An acidic protein surface interrupted by small hydrophobic patches and exposed backbone poses a mixed chemical problem. A binder has to cover nonpolar groups while finding partners for the charges and peptide groups that it takes out of water. Our example is a fasciclin domain-containing protein from Aurantiacibacter.

Target sequence: MMTKAFKAILAPAALIGMAACSPSGESEEIAVEDTSNETLATLIGGASDLSTASSILSDAGLQSLFDGSTPYSLFAPNDAAFAAADLSLGNAEDRAIRVAVLREHIVPGYLTVEDIVTAIESGGGSVEMQTMGSNTLTFSGDADKLVVRSSDGAEATLASPAMTGANGTVFPIDGVLKSLDAPG

The starting design is a helical minibinder of 63 residues: PPPVSPFWRDLFLKFIRQIIKNRGDKRRARALYRELRRRLAPFLDYLERELRDEIREVRRILR

The two are predicted to dock like this:
Amino acid sequence: MMTKAFKAILAPAALIGMAACSPSGESEEIAVEDTSNETLATLIGGASDLSTASSILSDAGLQSLFDGSTPYSLFAPNDAAFAAADLSLGNAEDRAIRVAVLREHIVPGYLTVEDIVTAIESGGGSVEMQTMGSNTLTFSGDADKLVVRSSDGAEATLASPAMTGANGTVFPIDGVLKSLDAPG
Amino acid sequence: PPPVSPFWRDLFLKFIRQIIKNRGDKRRARALYRELRRRLAPFLDYLERELRDEIREVRRILR
């Protein structure tokens, strides 16, 4: 007569552990300790393929923004993107234009690829966010091909893994998020 | 005017749900709360006012 008694002990502990493990959502928001202690300013300055973006940020006086405690997410065109866009960086005009362009690449807050991708899925294929400039950015695609489109029509794709730091994330992209022919 | 993209509100609620789910593990619930505050710092004044009941429950859990 093998009956009864021991099932009350068996069920609780083991199944609870397995169930907690099952919801995949747990794996992505775990204390993101893969975060660097470096600031955005340091991450950008140390990235060899972002030398043009780093130089523009320094020249524009925006490095102090990325050295603070307020989180930002920078969508930084890589050096190939700047070369392909044929942007005249060495000419007279200037810091005000470069600041205006850079602000279209900065989103307040600490974004991760995972959170953006989750929002794309929840939002029916896209999600939109304000920049520090006048444009908005619309995100689509997935973790393998994350696409960002400016409200002025410029579009780029994540070109290399995002770099997370103490106060935000750098997203290297393969294009400039400012339409060169934006009508005035 | 809505000053905060729905993205940040939805992320805030995602964190809230995860903190509540982990209320039996205070070390983990507190870690989730710290991460929430770190990522959403520019929006916390707005979101905590808008979602007052939710943040009150979180604070009770973390007590």
């Amino acid at each position: 007569m093998m009956t009864k008694a021991f099932k009350a002990i068996l069920a609780p502990a083991a199944l609870i552990g397995m169930a907690a493990c099952s919801p995949s959502g747990e794996s992505e928001e775990i204390a993101v300790e893969d975060t660097s202690n470096e600031t955005l300013a340091t991450l950008i300055g140390g990235a060899s393929d972002l030398s043009t973006a780093s130089s523009i940020l320094s020249d524009a006086g925006l490095q102090s923004l990325f050295d603070g405690s307020t989180p930002y997410s920078l969508f930084a065109p890589n050096d190939a993107a700047f070369a392909a866009a044929d942007l005249s960086l060495g000419n007279a005009e200037d810091r005000a234009i470069r600041v205006a362009v850079l602000r279209e690449h900065i989103v307040p807050g600490y974004l991760t690829v995972e959170d953006i991708v989750t929002a794309i899925e929840s939002g029916g294929g896209s999600v939109e966010m304000q920049t520090m400039g006048s444009n908005t950015l619309t995100f689509s695609g997935d973790a393998d091909k994350l696409v960002v489109r400016s409200s002025d029509g410029a579009e780029a794709t994540l070109a290399s893994p995002a770099m997370t730091g103490a106060n935000g994330t750098v997203f290297p992209i393969d294009g400039v998020l400012k339409s060169l022919d934006a009508p005035g | 005017p809505p000053p905060v993209s729905p993205f940040w509100r939805d992320l805030f609620l995602k964190f809230i749900r995860q903190i509540i789910k982990n209320r039996g593990d205070k070390r983990r619930a507190r870690a989730l709360y710290r991460e929430l505050r770190r990522r959403l710092a520019p929006f916390l004044d707005y979101l905590e006012r808008e979602l007052r009941d939710e943040i009150r429950e979180v604070r009770r859990i973390l007590r």

In the starting model, the binder's first helix lies against target L111, D115, A119, V127 and M129, while its second helix meets the loops carrying target V32, P71 and P108 to Y110. Each mutant is compared with its parent, the best design so far. However plausible they look, all the structures and binding effects here are computed, and none has been measured.

## Mutant 1: L11P

With L11P, the binder is expected to bind far less tightly. In the parent, binder L11 sits in helix 1 and rests against target D115. The mutant cannot be placed reliably on the target, so there are no new contacts to read. Proline lacks the amide hydrogen that a helix needs, and the likely cause is distortion of helix 1. Leucine stays.

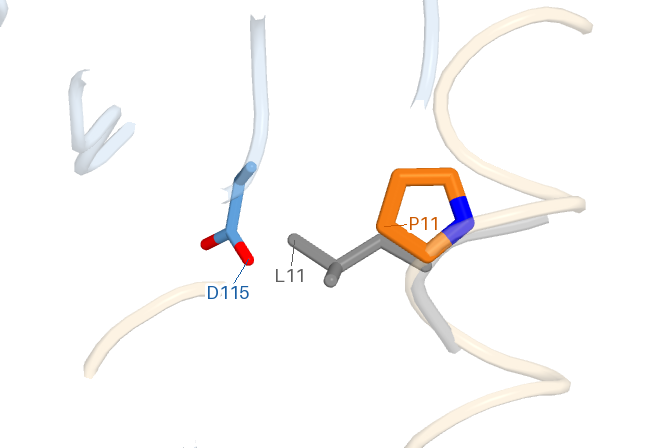
L11P overlaid on the parent's pose near target D115, with the old side chain in gray, the new one in orange and the target in blue. Only one of the repeated predictions is pictured each time, with dashes for its possible hydrogen bonds; a bond that most other predictions lack is treated as absent in the text.

## Mutant 2: F43T

The prediction for F43T is reduced affinity. Binder F43, in helix 2, lies against target P108, whereas threonine finds no lasting partner. The contact between binder E35 and target V32 also disappears. An aromatic ring offers proline a broad face, which a short, branched side chain probably cannot replace. The parent is kept.

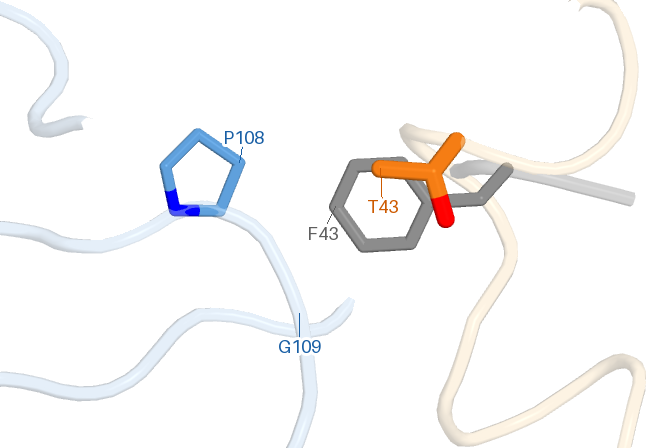
F43T beside target P108 and G109.

## Mutant 3: F7K

If F7K were made, binding would be expected to suffer severely. Binder F7 projects from helix 1 among target L111, D115, A119, V127 and M129, a mostly nonpolar group. The lysine mutant yields no trustworthy complex. Presumably, burying a charge here costs more than pairing with D115 could repay. We keep phenylalanine.

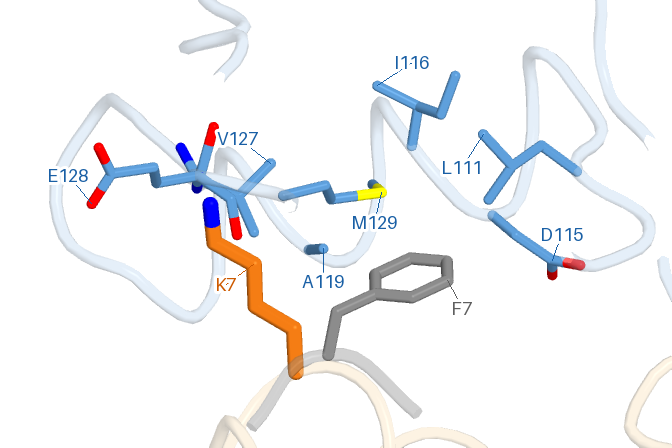
F7K overlaid on the parent's pose, among target residues including L111, D115, V127 and M129.

## Mutant 4: K14R+R39F+P42V

Against the parent, K14R+R39F+P42V is predicted to give a much poorer binder. In the parent, binder K14 in helix 1 and R39 in helix 2 both form salt bridges with target D115. R39 also lies against target Y110, their backbones hydrogen bonded, and binder P42 fits against target P71 and G109.

The mutant has no dependable bound arrangement. Losing the charge at position 39 is one possible cause, but three simultaneous mutations do not let us assign blame. The set is dropped.

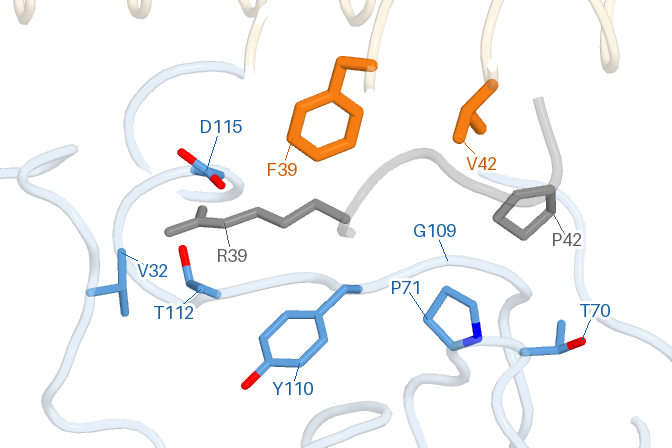
R39F and P42V overlaid on the parent's pose, near target P71, G109, Y110 and D115.

## Mutant 5: F7H

Swapping in F7H is expected to weaken binding greatly. Histidine keeps a flat ring at binder position 7, yet, as with lysine, the model cannot settle on a complex. Its ring is smaller and more polar than that of phenylalanine. Taken together, the two mutants suggest that the patch around target L111, V127 and M129 needs hydrophobic bulk. F7 remains.

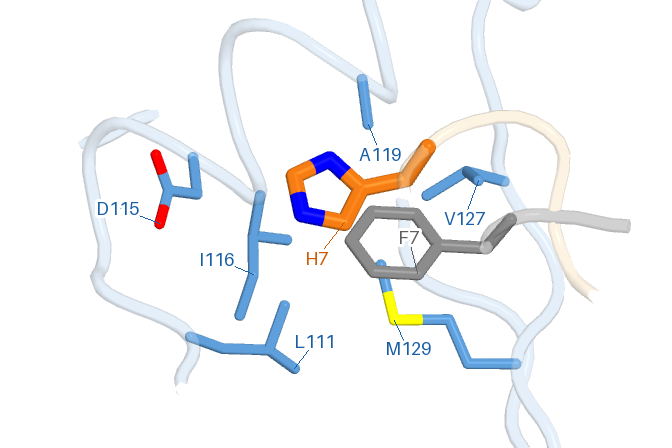
F7H among target L111, D115, I116, A119, V127 and M129.

## Mutant 6: S5P+R38E+R39K

With S5P+R38E+R39K, the binder is expected to hold the target far more loosely. Binder S5, in the opening loop, hydrogen bonds to the backbone of target E128, while binder R38 and R39 both lean on target Y110. No reliable placement emerges for the mutant.

Each mutation could contribute: proline removes a hydroxyl, glutamate reverses a charge near an acidic target, and lysine lacks the flat guanidinium group of arginine. Their effects cannot be separated, and none is kept.

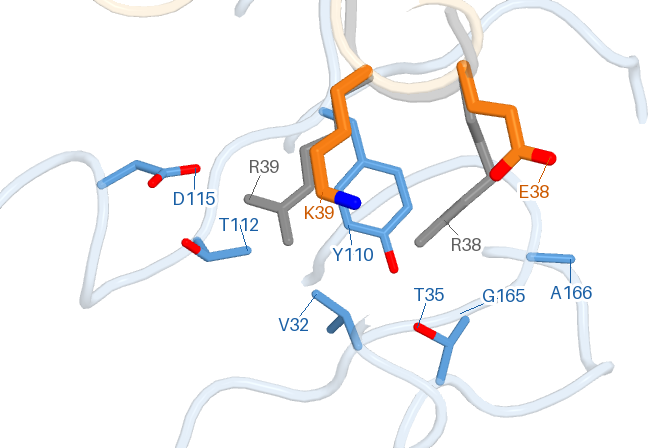
R38E and R39K overlaid on the parent's pose, near target V32, Y110, D115 and A166.

## Mutant 7: Q18E

Q18E is predicted to enhance affinity. Binder Q18, in helix 1, only grazes target E26 and E29, whereas glutamate settles against target I30. It also brings a negative charge close to target E29, which would ordinarily be unfavorable. The added packing may outweigh that repulsion, although the contacts do not explain why glutamate achieves it and glutamine does not. This mutant becomes the parent.

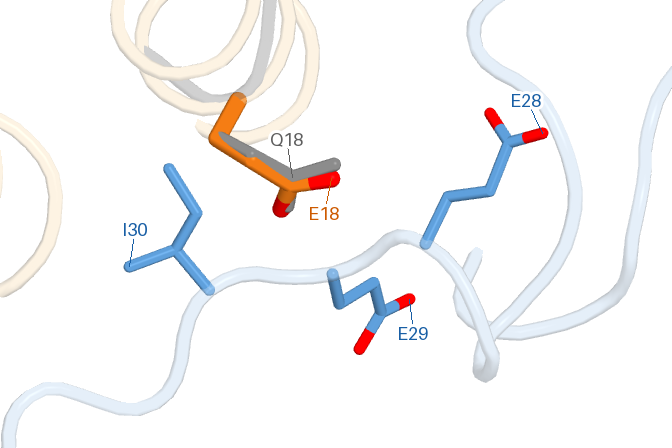
Q18E near target E28, E29 and I30, with the earlier binder overlaid on the mutant's pose.

## Mutant 8: G24A+A41E+E57D

If G24A+A41E+E57D were made, the model suggests that binding would be compromised. Binder position 41, in helix 2, touches target P71 as either alanine or glutamate. Loop position 24 and helix 3 position 57 have no persistent target contact before or after.

The contacts therefore leave the loss unexplained. A charge beside P71, a less flexible loop and the low helix propensity of aspartate are all candidates. We continue with Q18E alone.

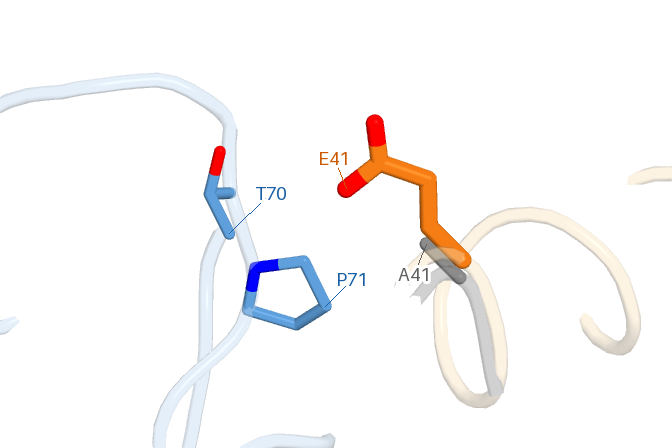
A41E beside target T70 and P71.

## Mutant 9: R39L

Relative to the parent, R39L is predicted to leave a far poorer binder. This time binder R39 changes alone, and that is enough to leave the complex without a credible model. Leucine can still make backbone hydrogen bonds and suits a helix, so the loss probably reflects what the arginine side chain supplies: a long surface against target Y110 and a charge that reaches target D115. Arginine is retained.

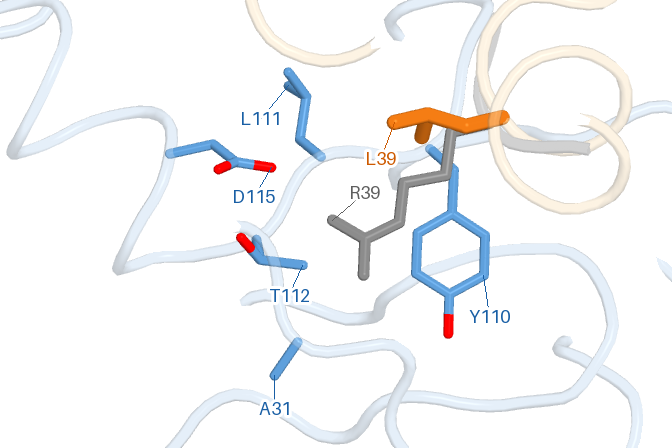
R39L overlaid on the parent's pose, with target A31, Y110, L111, T112 and D115.

## Mutant 10: R23F

Swapping in R23F is expected to make a weaker binder. Binder position 23 lies in the loop after helix 1, and neither side chain engages the target consistently, so direct contacts offer no explanation. The mutation might disturb the loop or reduce long-range attraction to the acidic target. It is set aside.

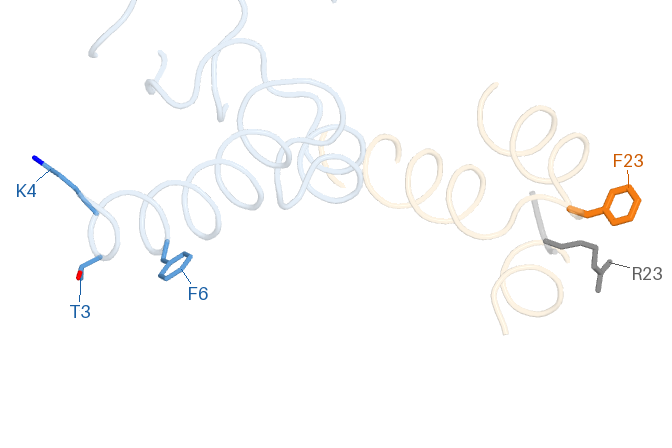
R23F with target T3, K4 and F6.

## Mutant 11: S5D

With S5D, the binder is expected to bind more tightly. In the parent, binder S5 hydrogen bonds to the backbone of target E128 and uses its own backbone to bond with target Q130. Aspartate instead lies along target M129 and Q130, hydrogen bonding to both the backbone and the side chain of Q130.

A carboxylate is a strong acceptor, which plausibly suits the donors on this strand, even though the target is acidic overall. S5D joins Q18E in the parent.

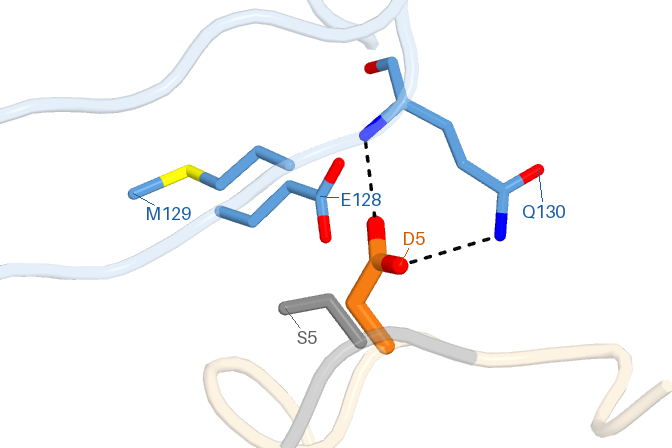
S5D alongside target E128, M129 and Q130.

## Mutant 12: K14R

K14R is predicted to be roughly neutral for affinity. In the current parent, binder K14 touches target I30 and no longer shows its original salt bridge. Arginine keeps the I30 contact and bridges to target D115. Elsewhere, binder L11 gains contact with D115, while binder L32 loses I30. These changes may cancel, or the salt bridge may earn little beyond its desolvation cost. The parent is unchanged.

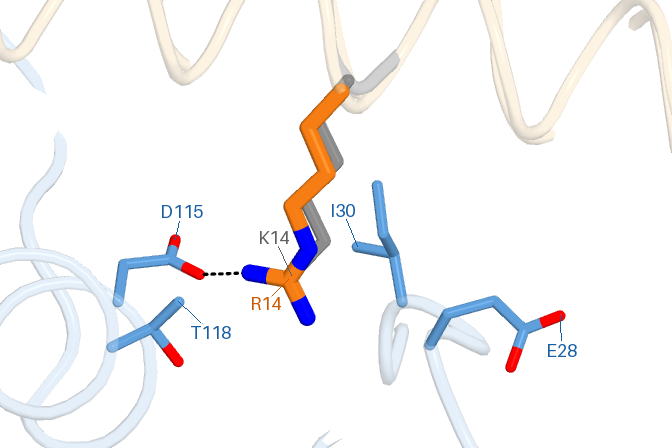
K14R with target E28, I30, D115 and T118.

## Mutant 13: E35A

If E35A were made, binding would be expected to deteriorate sharply. Binder E35, in helix 2, rests on target V32, which alanine scarcely reaches. Binder D5 also loses its hydrogen bond to the side chain of target Q130, and binder R38 leaves target Y110, although binder R39 gains a hydrogen bond to the Y110 backbone. Such scattered changes suggest that the longer side chain helps set how the whole binder sits. E35 stays.

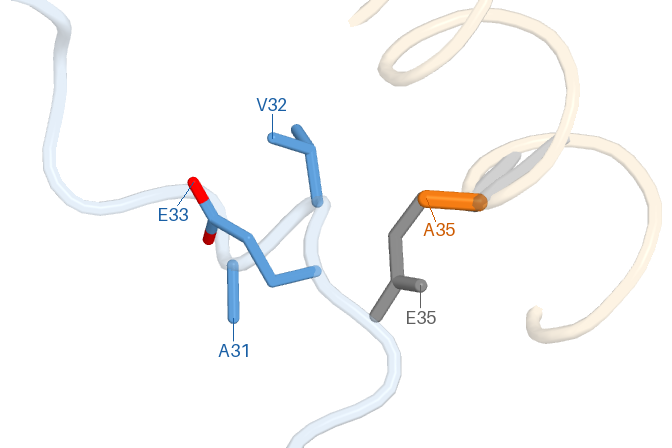
E35A beside target A31, V32 and E33.

## Mutant 14: L13R

Against the parent, L13R is predicted to leave binding essentially unchanged. Binder position 13 belongs to helix 1, but neither leucine nor arginine makes sustained contact with the target. It probably points away from the interface, where a large chemical change is easily accommodated. The mutation is not carried forward.

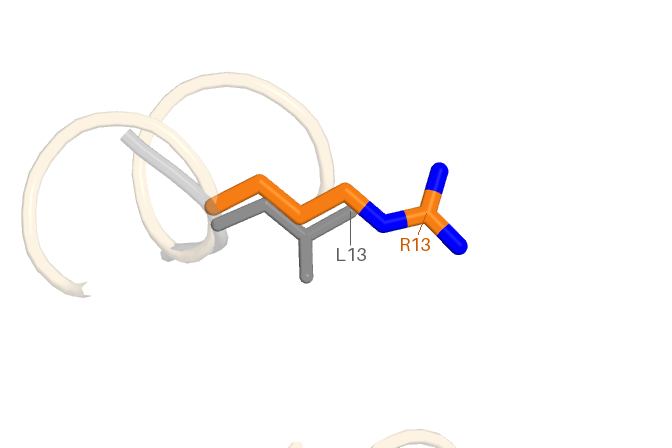
L13R, with no target residue near enough to be drawn.

## Mutant 15: P1G+K14R+F43Y

Swapping in P1G+K14R+F43Y is expected to make a stronger binder. Binder position 1 has no regular target partner in either form. Binder R14 keeps the contact of lysine with target I30, adds target T118 and forms a salt bridge with target D115. Binder Y43 preserves the ring contact with target P108 and adds a hydrogen bond to its backbone. Meanwhile, binder W8 loses contact with target Y110.

Since K14R alone is about neutral in the same parent, the tyrosine hydroxyl is an attractive explanation. However, F43Y is not tested alone, and P1G or a joint effect could matter. All three mutations enter the parent.

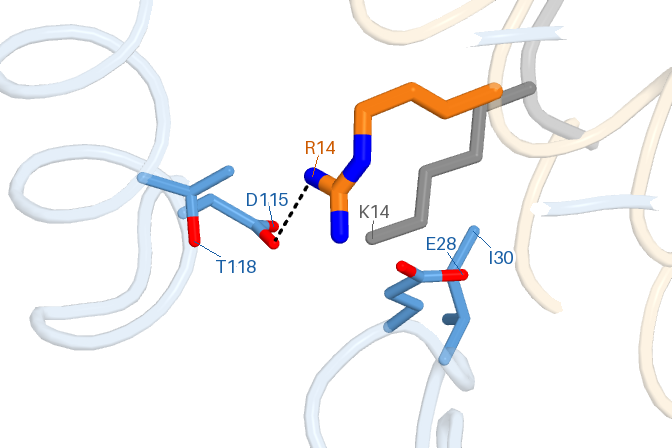
The K14R mutation of the triple mutant, with target E28, I30, D115 and T118.

## Mutant 16: D5L

With D5L, the binder is expected to bind less tightly. Binder D5 lies against target M129 and Q130 and hydrogen bonds to the Q130 backbone, whereas leucine maintains none of these contacts. Although a methionine is nearby, hydrophobicity appears to be no substitute for a polar group that holds this loop to the strand. Aspartate is kept.

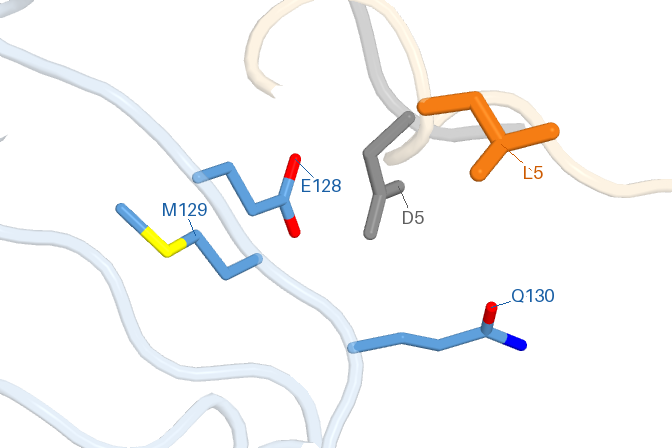
D5L alongside target E128, M129 and Q130.

## Mutant 17: P42T

The prediction for P42T is lower affinity. Binder P42, in helix 2, nestles against target P71, P108 and G109, while threonine only brushes these residues and T70. Binder R39 also loses its hydrogen bonds to the backbones of target A31 and Y110, although binder W8 regains Y110. The compact proline ring may provide both a close fit and a helix shape that positions R39. Proline stays.

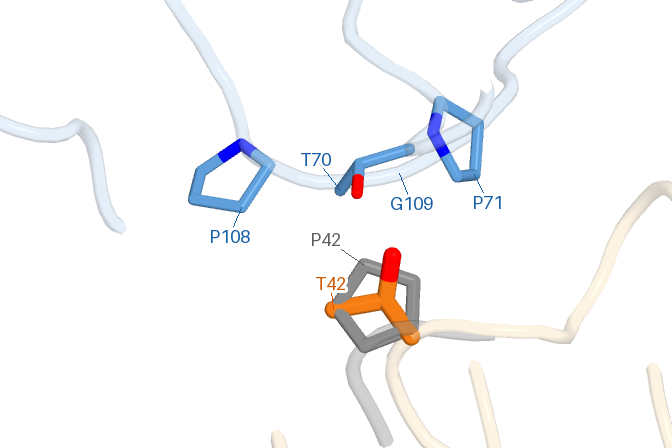
P42T among target T70, P71, P108 and G109.

## What this target wants from a binder

The best design is mutant 15, which carries P1G+S5D+K14R+Q18E+F43Y relative to the start. It is predicted to bind far better than the starting design, and its interface is modelled with confidence.

Final sequence: GPPVDPFWRDLFLRFIREIIKNRGDKRRARALYRELRRRLAPYLDYLERELRDEIREVRRILR

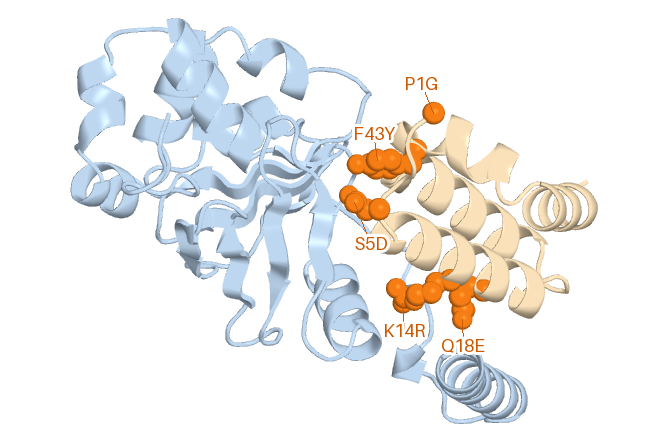
The whole final complex, with the target in pale blue, the binder in pale orange and side chains that differ from the start as orange spheres.

The predictions favor two main anchors. One is a hydrophobic ring at binder position 7, covering target L111, A119, V127 and M129, with binder W8 alongside on target G109 and L111. The other is arginine at binder position 39, which pairs with target D115, lies against Y110 and hydrogen bonds to the target backbone. Binder R38 also meets Y110, though it is never mutated alone.

Around these anchors, the models prefer aspartate at binder position 5 for the target strand at Q130, proline at 42 for the loops at P71 and G109, and an aromatic ring at 43 for P108, where tyrosine can also bond to the backbone. Binder E18 and R14 meet target I30, although arginine at 14 brings no predicted gain by itself. Glutamate at binder position 35 is strongly favored over alanine, even though it is not among the steady contacts of the final model.

The predictions argue against proline at binder position 11, polar or charged replacements at 7, leucine at 5 or 39, and threonine at 42 or 43. They also advise care outside the interface, since position 13 tolerates arginine but phenylalanine at loop position 23 is expected to weaken binding.